# Mutating an antibody Fv against a bacterial histidine triad nucleotide-binding protein

Target, a bacterial histidine triad nucleotide-binding protein: MNDSLFTKIRKGEIPGNIVYQDELCFAIEDIAPQAPIHILIIPIKEIEKVSDTSEEDINLLGHLLHVSKKIAQDHNLDNSYRLIINNGAKAGQTVFHIHVHLLGGKSLEWHPA

Starting antibody Fv: VH: DVQLQESGPSLVKPSQTLSLTCSVTGDSFRSSVLSWIRKFPGNRLEYMGYVGFDGYAFYNPSLKSRISITRDTSKNQYYLDLNSVTTEDTATYYCANRRLNYWGQGTLVTVSA VL: DIVLTQSPATLSVTPGNSVSLSCRASQSINSRLHWYQQKSHESPRLLIKYASISMSGIPSRFSGSGSGTDFTLSINSVETEDFGMYFCQQSGGGLYTFGGGTKLEIK

The two are predicted to dock like this:
């Protein structure tokens, strides 16, 4: 069994900039940021895609959004940020471990697709 | 609100271990990554490392052979141990959260024979 | 390690005038540059995060700009409480590093 890229970062096996941790999730700065603030919020539980979750994961998914809000507050982004979850390779997912993109620190134009 | 306070000896002899405690109070710090930073005479700041919620630590490579950062979640305390100190380890030592927006007041440690 | 070079080392200014403090990174750190103020006998105070985002409670006369390798902290109409040390810090690499500081002092 191989740990995901994100799990290896959490365990200190490869470099990464961890900025938040709790018992359910952690957050790292994205290596290729698309905004002044680009943070990934990642569950400790390795689930590849949102589409692979079950009802027992509902509280975990809610927690990821709650932590995203707290991190945005800590970065003085209170009311202006975007959360993105890519599900599957055709939707731009490149690491198959659920992660929420938090983007902020500039004006974000509306581009749904 | 979060409050951090460093404690420990102000004088350590060369070759001994410098041991400091960071005591943390406040609700917003319960899920945190805690850092140690030191400020040398002459105003040079050095990031020493951090310990995460799950106990995994990251250390500045320049200190990796001598440093240990640990936590006791039941006491909400974090510890810095720096082995084999020399007079060049004389500095003001701070604990801070990972984002470096909450700092302790700092404690001056002098390494002298 | 990513080296941050701050200039000038000392900046003398008459209150009411405006100043700019420079921080240059040895490699691109995108916008992952943060500014701190430290007065005598105090711990550092975070002013600006991610190059240009002011923290809550920071006076509007402080602003930050830049990306990549060149960053600036601007203080419009310096007040007497602004004198002290200013440090930049980067979070673009695995190891956080700090600049050598700029001392802002009264002329």
């Amino acid at each position: 069994m191989n740990d995901s890229l994100f799990t290896k970062i959490r365990k200190g096996e490869i470099p990464g900039n961890i900025v938040y941790q709790d018992e359910l999730c952690f957050a790292i700065e994205d290596i290729a940021p698309q905004a002044p603030i680009h943070i990934l919020i990642i569950p400790i539980k390795e689930i590849e895609k949102v589409s692979d979750t079950s009802e027992e994961d509902i509280n975990l998914l809610g927690h990821l959004l709650h932590v995203s809000k707290k991190i945005a507050q800590d970065h003085n982004l209170d009311n202006s940020y975007r959360l993105i979850i890519n599900n599957g390779a055709k939707a731009g997912q490149t690491v198959f471990h659920i992660h929420v993109h938090l983007l902020g620190g500039k004006s974000l134009e509306w581009h749904p697709a | 609100d979060v409050q951090l306070q460093e404690s420990g000896p102000s004088l350590v002899k060369p070759s001994q271990t410098l041991s400091l405690t960071c005591s943390v109070t406040g609700d917003s710090f319960r899920s945190s990554v805690l850092s140690w930073i030191r400020k040398f005479p002459g105003n040079r700041l050095e990031y020493m490392g951090y310990v995460g919620f799950d106990g995994y630590a990251f250390y500045n490579p320049s200190l990796k052979s001598r440093i240990s950062i640990t936590r006791d979640t039941s006491k909400n305390q974090y510890y810095l141990d720096l082995n084999s100190v020399t007079t060049e380890d004389t500095a003001t030592y701070y604990c801070a959260n990972r984002r470096l927006n909450y700092w302790g007041q700092g404690t001056l440690v002098t390494v002298s024979a | 390690d990513i080296v941050l070079t701050q200039s000038p080392a000392t900046l003398s200014v008459t209150p009411g005038n405006s100043v700019s403090l420079s921080c240059r990174a040895s490699q691109s750190i995108n916008s992952r540059l943060h500014w701190y103020q430290q007065k005598s006998h105090e711990s550092p105070r975070l002013l600006i995060k991610y190059a240009s985002i002011s923290m809550s409670g920071i006076p509007s006369r402080f602003s930050g700009s830049g990306s990549g390798t060149d960053f600036t902290l601007s203080i419009n109409s310096v007040e007497t409480e602004d004198f002290g040390m200013y440090f930049c810090q980067q979070s673009g690499g695995g190891l956080y590093t700090f600049g050598g500081g700029t001392k802002l002092e009264i002329k």

The heavy chain faces the target's stretch from Asn17 to Glu23, along with the helical residues Arg10, Lys11 and Asp74. The light chain covers target Glu29, Pro33, Pro36, Ile37, His75 and Asn76, and also reaches Asn17. Numbering is sequential along each chain.

All structures and binding changes here are computed from predictions of each variant's interface, not measured. Each trial mutates the running best and is compared with it.

## 1. Light-chain R32N

With R32N in CDR-L1, predicted binding is far weaker. Light-chain Arg32 forms a salt bridge with target Glu29, lies against Pro33 and hydrogen-bonds to the backbone of Asp30 and His38. With asparagine, the complex cannot be modelled reliably. The short, neutral side chain probably lacks both the reach and the charge for this network, and the starting design remains the running best.

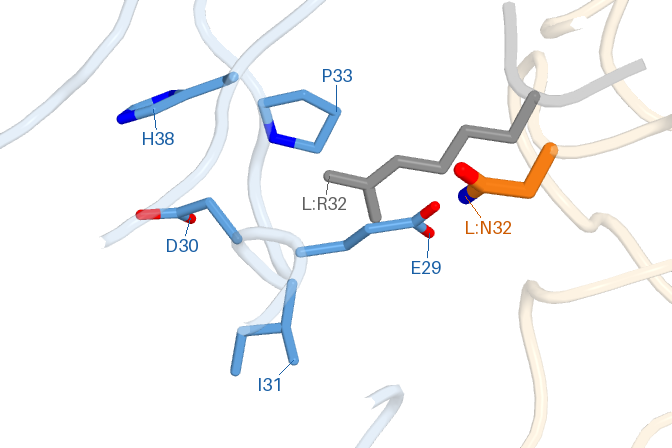
Light-chain R32N, with the old side chain in gray, the new one in orange, and target Glu29, Asp30, Ile31, Pro33 and His38 in blue. Here and below, any dashes link polar atoms that lie close in one sampled model; only those that persist from model to model count as bonds in the text.

## 2. Light-chain S56D

S56D in CDR-L2 leaves computed binding about the same. Light-chain Ser56 only grazes target Asn76, whereas aspartate hydrogen-bonds to it. A bond at the rim may gain little over bonding to water. Serine stays.

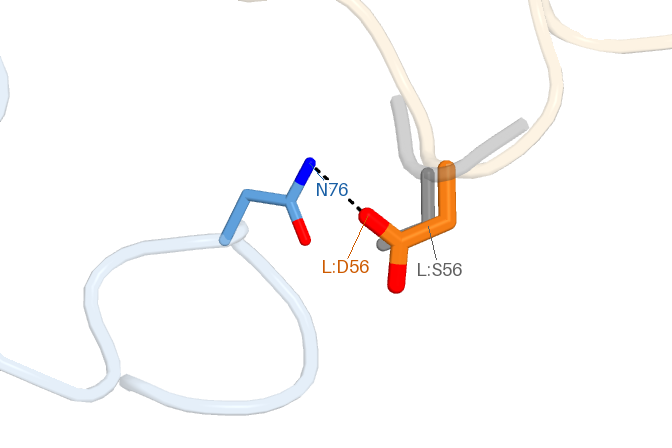
Light-chain S56D beside target Asn76.

## 3. Heavy-chain Y50N

The Y50N variant, in CDR-H2, is expected to be a much weaker binder. Heavy-chain Tyr50 makes only glancing contact with target Gly16 and Ile18, yet asparagine yields no dependable binding pose. Such light contacts do not explain the loss, so the ring may instead support the surrounding loops. The mutation is dropped.

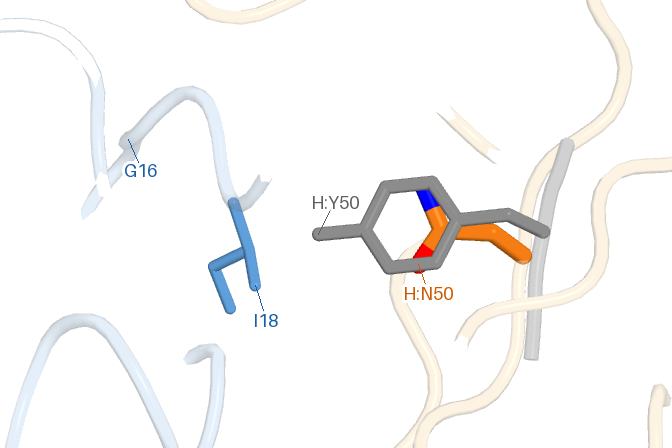
Heavy-chain Y50N near target Gly16 and Ile18.

## 4. Heavy-chain S31V

After S31V in CDR-H1, predicted binding is essentially unchanged. Neither serine nor valine keeps a steady contact with the target. Elsewhere, heavy-chain Tyr56 meets target Gly12 and light-chain Tyr50 loses its hydrogen bond to target His75, with no net effect. Valine is not kept.

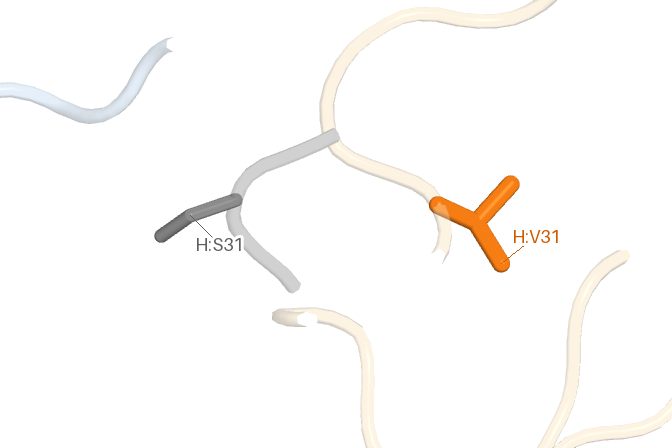
Heavy-chain S31V, with the old binder laid onto the new pose and no target residue close enough to draw.

## 5. Light-chain M55V

M55V in CDR-L2 makes no real difference to the modelled interaction. Light-chain Met55 brushes target Asn76, and the shorter valine has no consistent partner. That marginal contact appears dispensable, and the running best is unchanged.

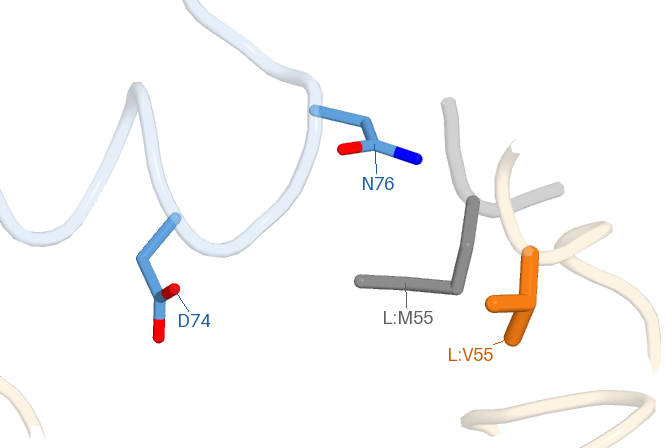
Light-chain M55V near target Asp74 and Asn76.

## 6. Heavy-chain F53A

F53A in CDR-H2 sends computed binding sharply down. Heavy-chain Phe53 spreads its ring over target Gln21, Asp22 and Glu23, while its backbone hydrogen-bonds to Gln21. The alanine variant has no trustworthy docked structure. Alanine could make the same backbone bond, so the missing ring surface is the likely cause. Phenylalanine is retained.

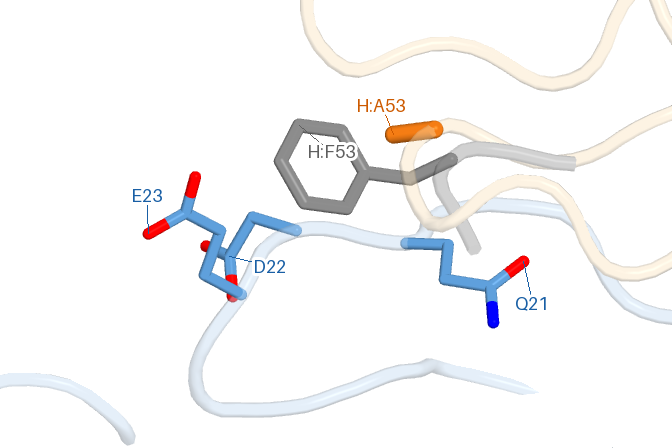
Heavy-chain F53A with target Gln21, Asp22 and Glu23.

## 7. Heavy-chain V33I

With V33I in CDR-H1, the modelled interaction gets stronger. Heavy-chain Val33 rests against target Tyr20 and Gln21, and isoleucine extends that contact to Ile18 and Val19. Its extra carbon seems to fill space along this largely hydrophobic stretch. Heavy-chain Tyr56 also gains contact with target Gly12, while light-chain Arg32 loses its bond to the target's His38 backbone. This variant becomes the running best.

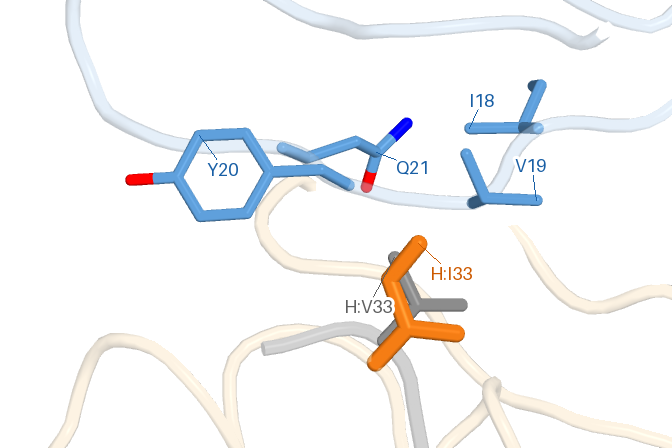
Heavy-chain V33I against target Ile18, Val19, Tyr20 and Gln21.

## 8. Heavy-chain F29I

The F29I variant, in CDR-H1, is a poorer predicted binder. Heavy-chain Phe29 nestles against target Tyr20, Lys70 and Ile71, where isoleucine makes no lasting contact. Heavy-chain Ser31 picks up target Asp22, but its neighbours lose partners: Arg30 its salt bridge to target Asp74, and Ser32 its bond to the target's Gln21 backbone. The ring probably anchors the loop, and it stays.

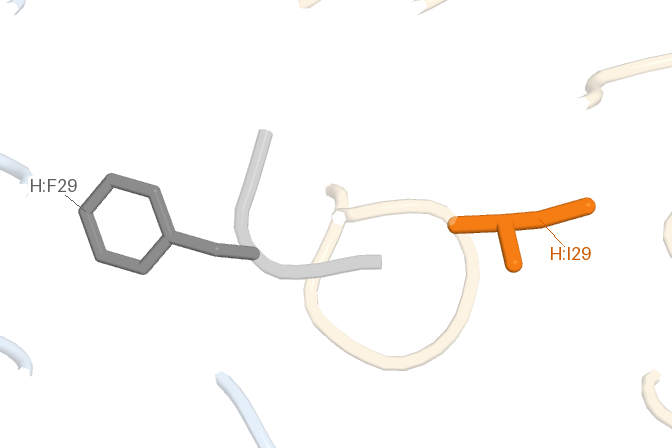
Heavy-chain F29I, with the old binder laid onto the new pose and no target residue within drawing range.

## 9. Light-chain S56G

Computed binding holds level with S56G in CDR-L2. Glycine skims target Asn76 just as light-chain Ser56 does. Taken with the aspartate result, this suggests the side chain matters little here. The mutation is not carried forward.

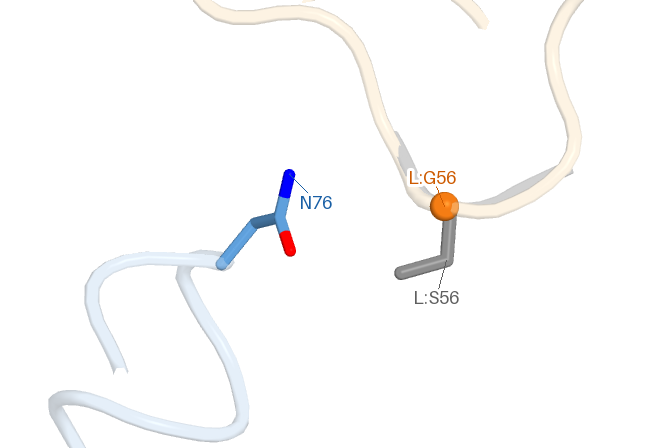
Light-chain S56G beside target Asn76.

## 10. Light-chain Y96Q

Y96Q in CDR-L3 weakens predicted binding. Light-chain Tyr96 hydrogen-bonds to target Asn17, but glutamine, shorter and more flexible, holds no stable contact. Heavy-chain Arg99 trades a bond to the target's Val19 backbone for bonds to the Asp74 backbone and His75, and heavy-chain Phe29 meets target Asp74. These shifts apparently do not compensate, and tyrosine is kept.

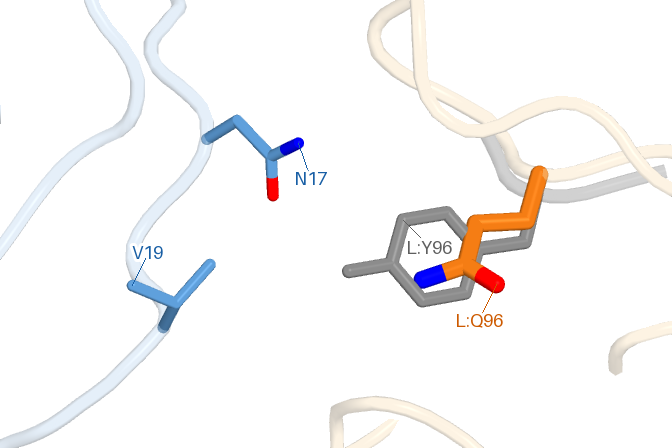
Light-chain Y96Q near target Asn17 and Val19.

## 11. Heavy-chain S32F

With S32F in CDR-H1, computed binding goes down. Heavy-chain Ser32 hydrogen-bonds to the backbone of target Gln21, whereas phenylalanine has no hydroxyl and leans on Asp22 instead. Heavy-chain Phe29 also loses target Ile71, and heavy-chain Asn101 its bond to target Asp74. The bulky ring may displace the loop as well as remove a polar anchor. It is discarded.

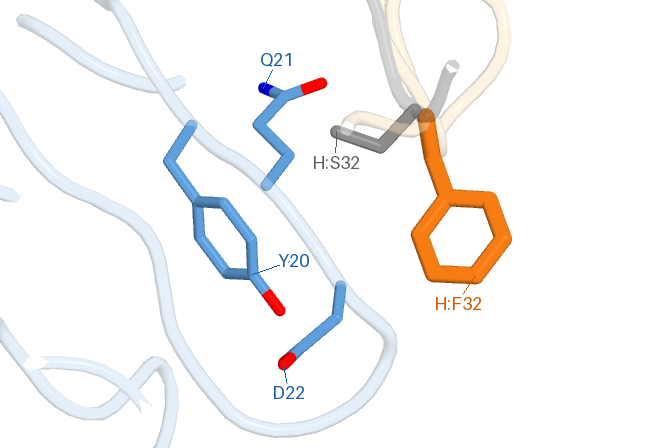
Heavy-chain S32F with target Tyr20, Gln21 and Asp22.

## 12. Heavy-chain Y50M

Y50M in CDR-H2 is expected to give a weaker binder. The faint contact of heavy-chain Tyr50 with target Ile18 disappears, which again explains little. The loss is smaller than with asparagine, so hydrophobic bulk may partly stand in for the ring. Tyrosine remains.

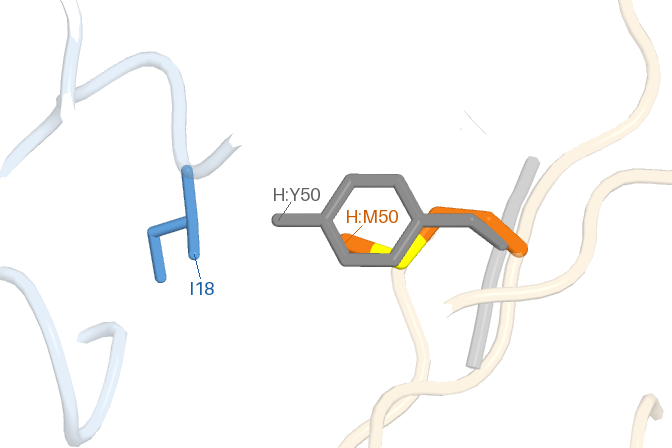
Heavy-chain Y50M near target Ile18.

## 13. Light-chain S31N

Predicted binding is stronger with S31N in CDR-L1. Light-chain Ser31 simply lies against target Pro36, while asparagine hydrogen-bonds to its backbone, probably because the longer amide reaches the carbonyl. The gain comes even though light-chain Tyr50 loses contact with target Pro36 and light-chain Ser91 loses its backbone bond to target Asn17. The mutation joins heavy-chain V33I in the running best.

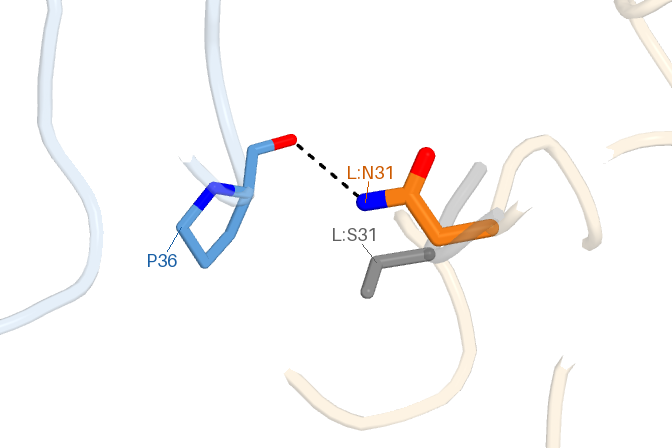
Light-chain S31N beside target Pro36.

## 14. Light-chain G92L

The G92L variant, in CDR-L3, is a better predicted binder. Light-chain Gly92 has no steady target contact, and leucine only just reaches target Asn17. Nearby, the light-chain Ser91 backbone regains its bond to target Asn17, and light-chain Gly94 forms a backbone-to-backbone bond with target Gly16. Leucine may therefore act by restraining a glycine-rich loop in a useful shape. It enters the running best.

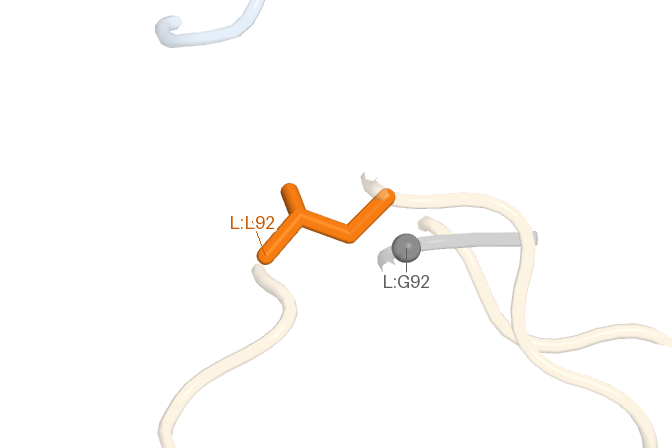
Light-chain G92L, with no target residue near enough to be shown.

## 15. Light-chain Y50K

Y50K in CDR-L2 makes the modelled interaction much weaker. Light-chain Tyr50 hydrogen-bonds to target Glu29 and fits against Glu29, Ile37 and His75, whereas lysine offers just a salt bridge to Glu29. Heavy-chain Arg98 also loses contact with target Val19, and light-chain Lys49 its bond to target His75. Charge seems a poor substitute for the ring's broad surface, especially with light-chain Arg32 already paired to that glutamate. Lysine is not adopted.

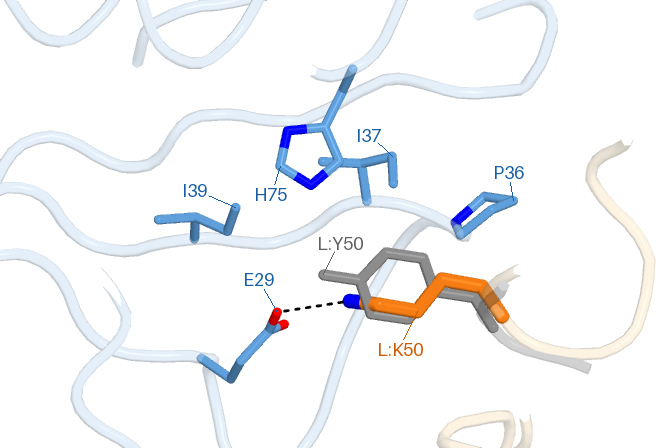
Light-chain Y50K among target Glu29, Pro36, Ile37, Ile39 and His75.

## 16. Heavy-chain S32G

With S32G in CDR-H1, predicted binding is weaker. Heavy-chain Ser32 sits against target Tyr20 and Gln21 and bonds to the Gln21 backbone, while glycine hardly reaches Gln21. The heavy-chain Ser31 backbone takes up a bond to that residue, but heavy-chain Phe29 comes away from target Tyr20, Lys70 and Ile71. Since both larger and smaller replacements lose, serine's compact hydroxyl probably helps seat the loop. It stays.

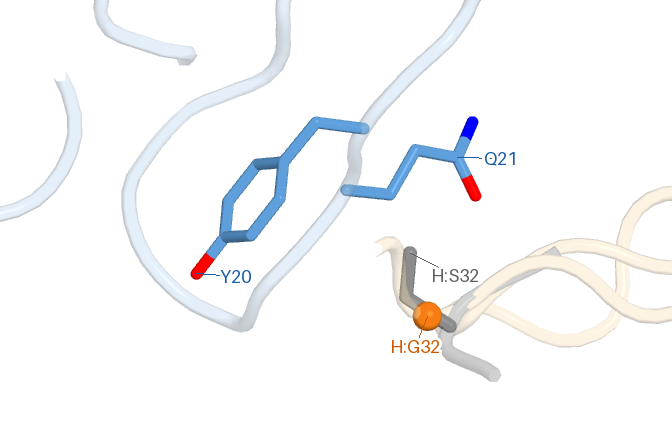
Heavy-chain S32G with target Tyr20 and Gln21.

## 17. Light-chain N31S

N31S, which restores the original CDR-L1 residue, lowers computed binding. Light-chain Asn31 bonds to the backbone of target Pro36, and serine now makes no regular contact. The amide thus appears to help with light-chain Leu92 present too, and asparagine is kept.

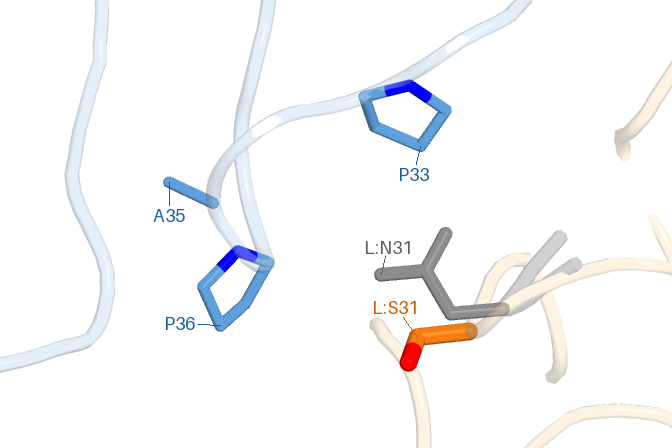
Light-chain N31S near target Pro33, Ala35 and Pro36.

## 18. Light-chain N30H

The N30H variant, in CDR-L1, is expected to bind about as well as the running best. Histidine keeps the contact of light-chain Asn30 with target Pro33 and adds a hydrogen bond to the target's Ile31 backbone. The contacts do not show why this brings no gain. The mutation is left out.

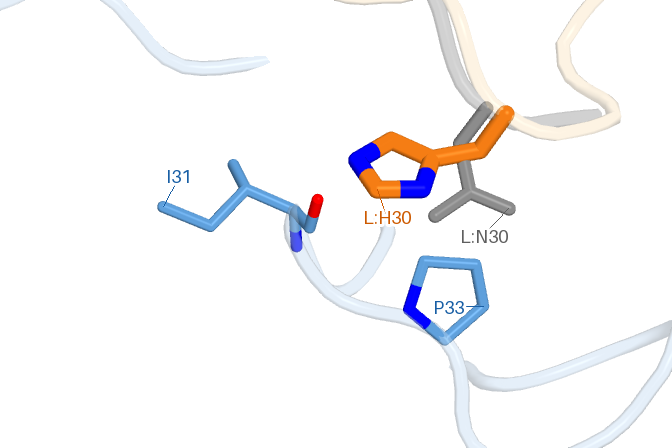
Light-chain N30H with target Ile31 and Pro33.

## The overall best design

The best design carries heavy-chain V33I and light-chain S31N+G92L. Its interface is modelled with confidence, and its predicted binding is far stronger than that of the starting Fv.

Final sequence: VH: DVQLQESGPSLVKPSQTLSLTCSVTGDSFRSSILSWIRKFPGNRLEYMGYVGFDGYAFYNPSLKSRISITRDTSKNQYYLDLNSVTTEDTATYYCANRRLNYWGQGTLVTVSA VL: DIVLTQSPATLSVTPGNSVSLSCRASQSINNRLHWYQQKSHESPRLLIKYASISMSGIPSRFSGSGSGTDFTLSINSVETEDFGMYFCQQSLGGLYTFGGGTKLEIK

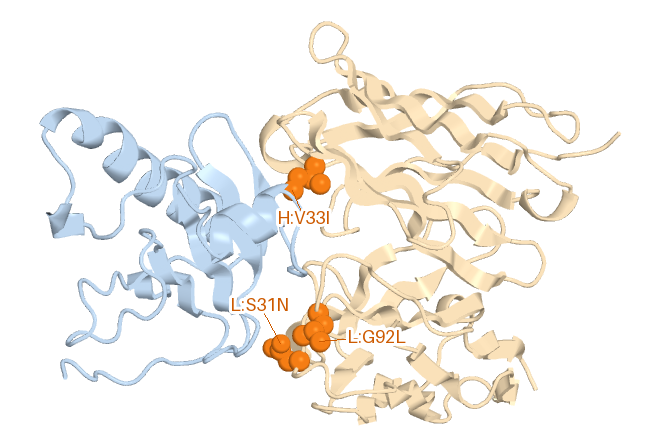
The final complex, with the target in pale blue, the binder in pale orange, and the side chains that differ from the start as orange spheres.

## What this target wants

Along the target's Ile18 to Glu23 stretch and the adjacent helix, the predictions favor close packing from heavy-chain Ile33, Phe53 and Phe29, with a small hydroxyl at heavy-chain Ser32 for the Gln21 backbone. Heavy-chain position 50 does best with tyrosine despite little direct contact.

Around target Glu29, they favor the long, positive light-chain Arg32 and the aromatic light-chain Tyr50, with light-chain Asn31 reaching the target's Pro36 backbone. Near target Gly16 and Asn17, they favor light-chain Tyr96 as a hydrogen-bond partner and light-chain Leu92, probably for loop shape.

The final model also pairs heavy-chain Arg30 and Arg99 with target Asp74, heavy-chain Asp54 with target Arg10, and heavy-chain Arg98 with target Asn17 to Val19, though no trial mutates these positions.

The predictions argue against replacing the aromatic rings tested, swapping light-chain Arg32 for a short neutral residue, or putting bulk or glycine at heavy-chain position 32. The substitutions tried at heavy-chain position 31 and light-chain positions 30, 55 and 56 change little, even when they add a hydrogen bond.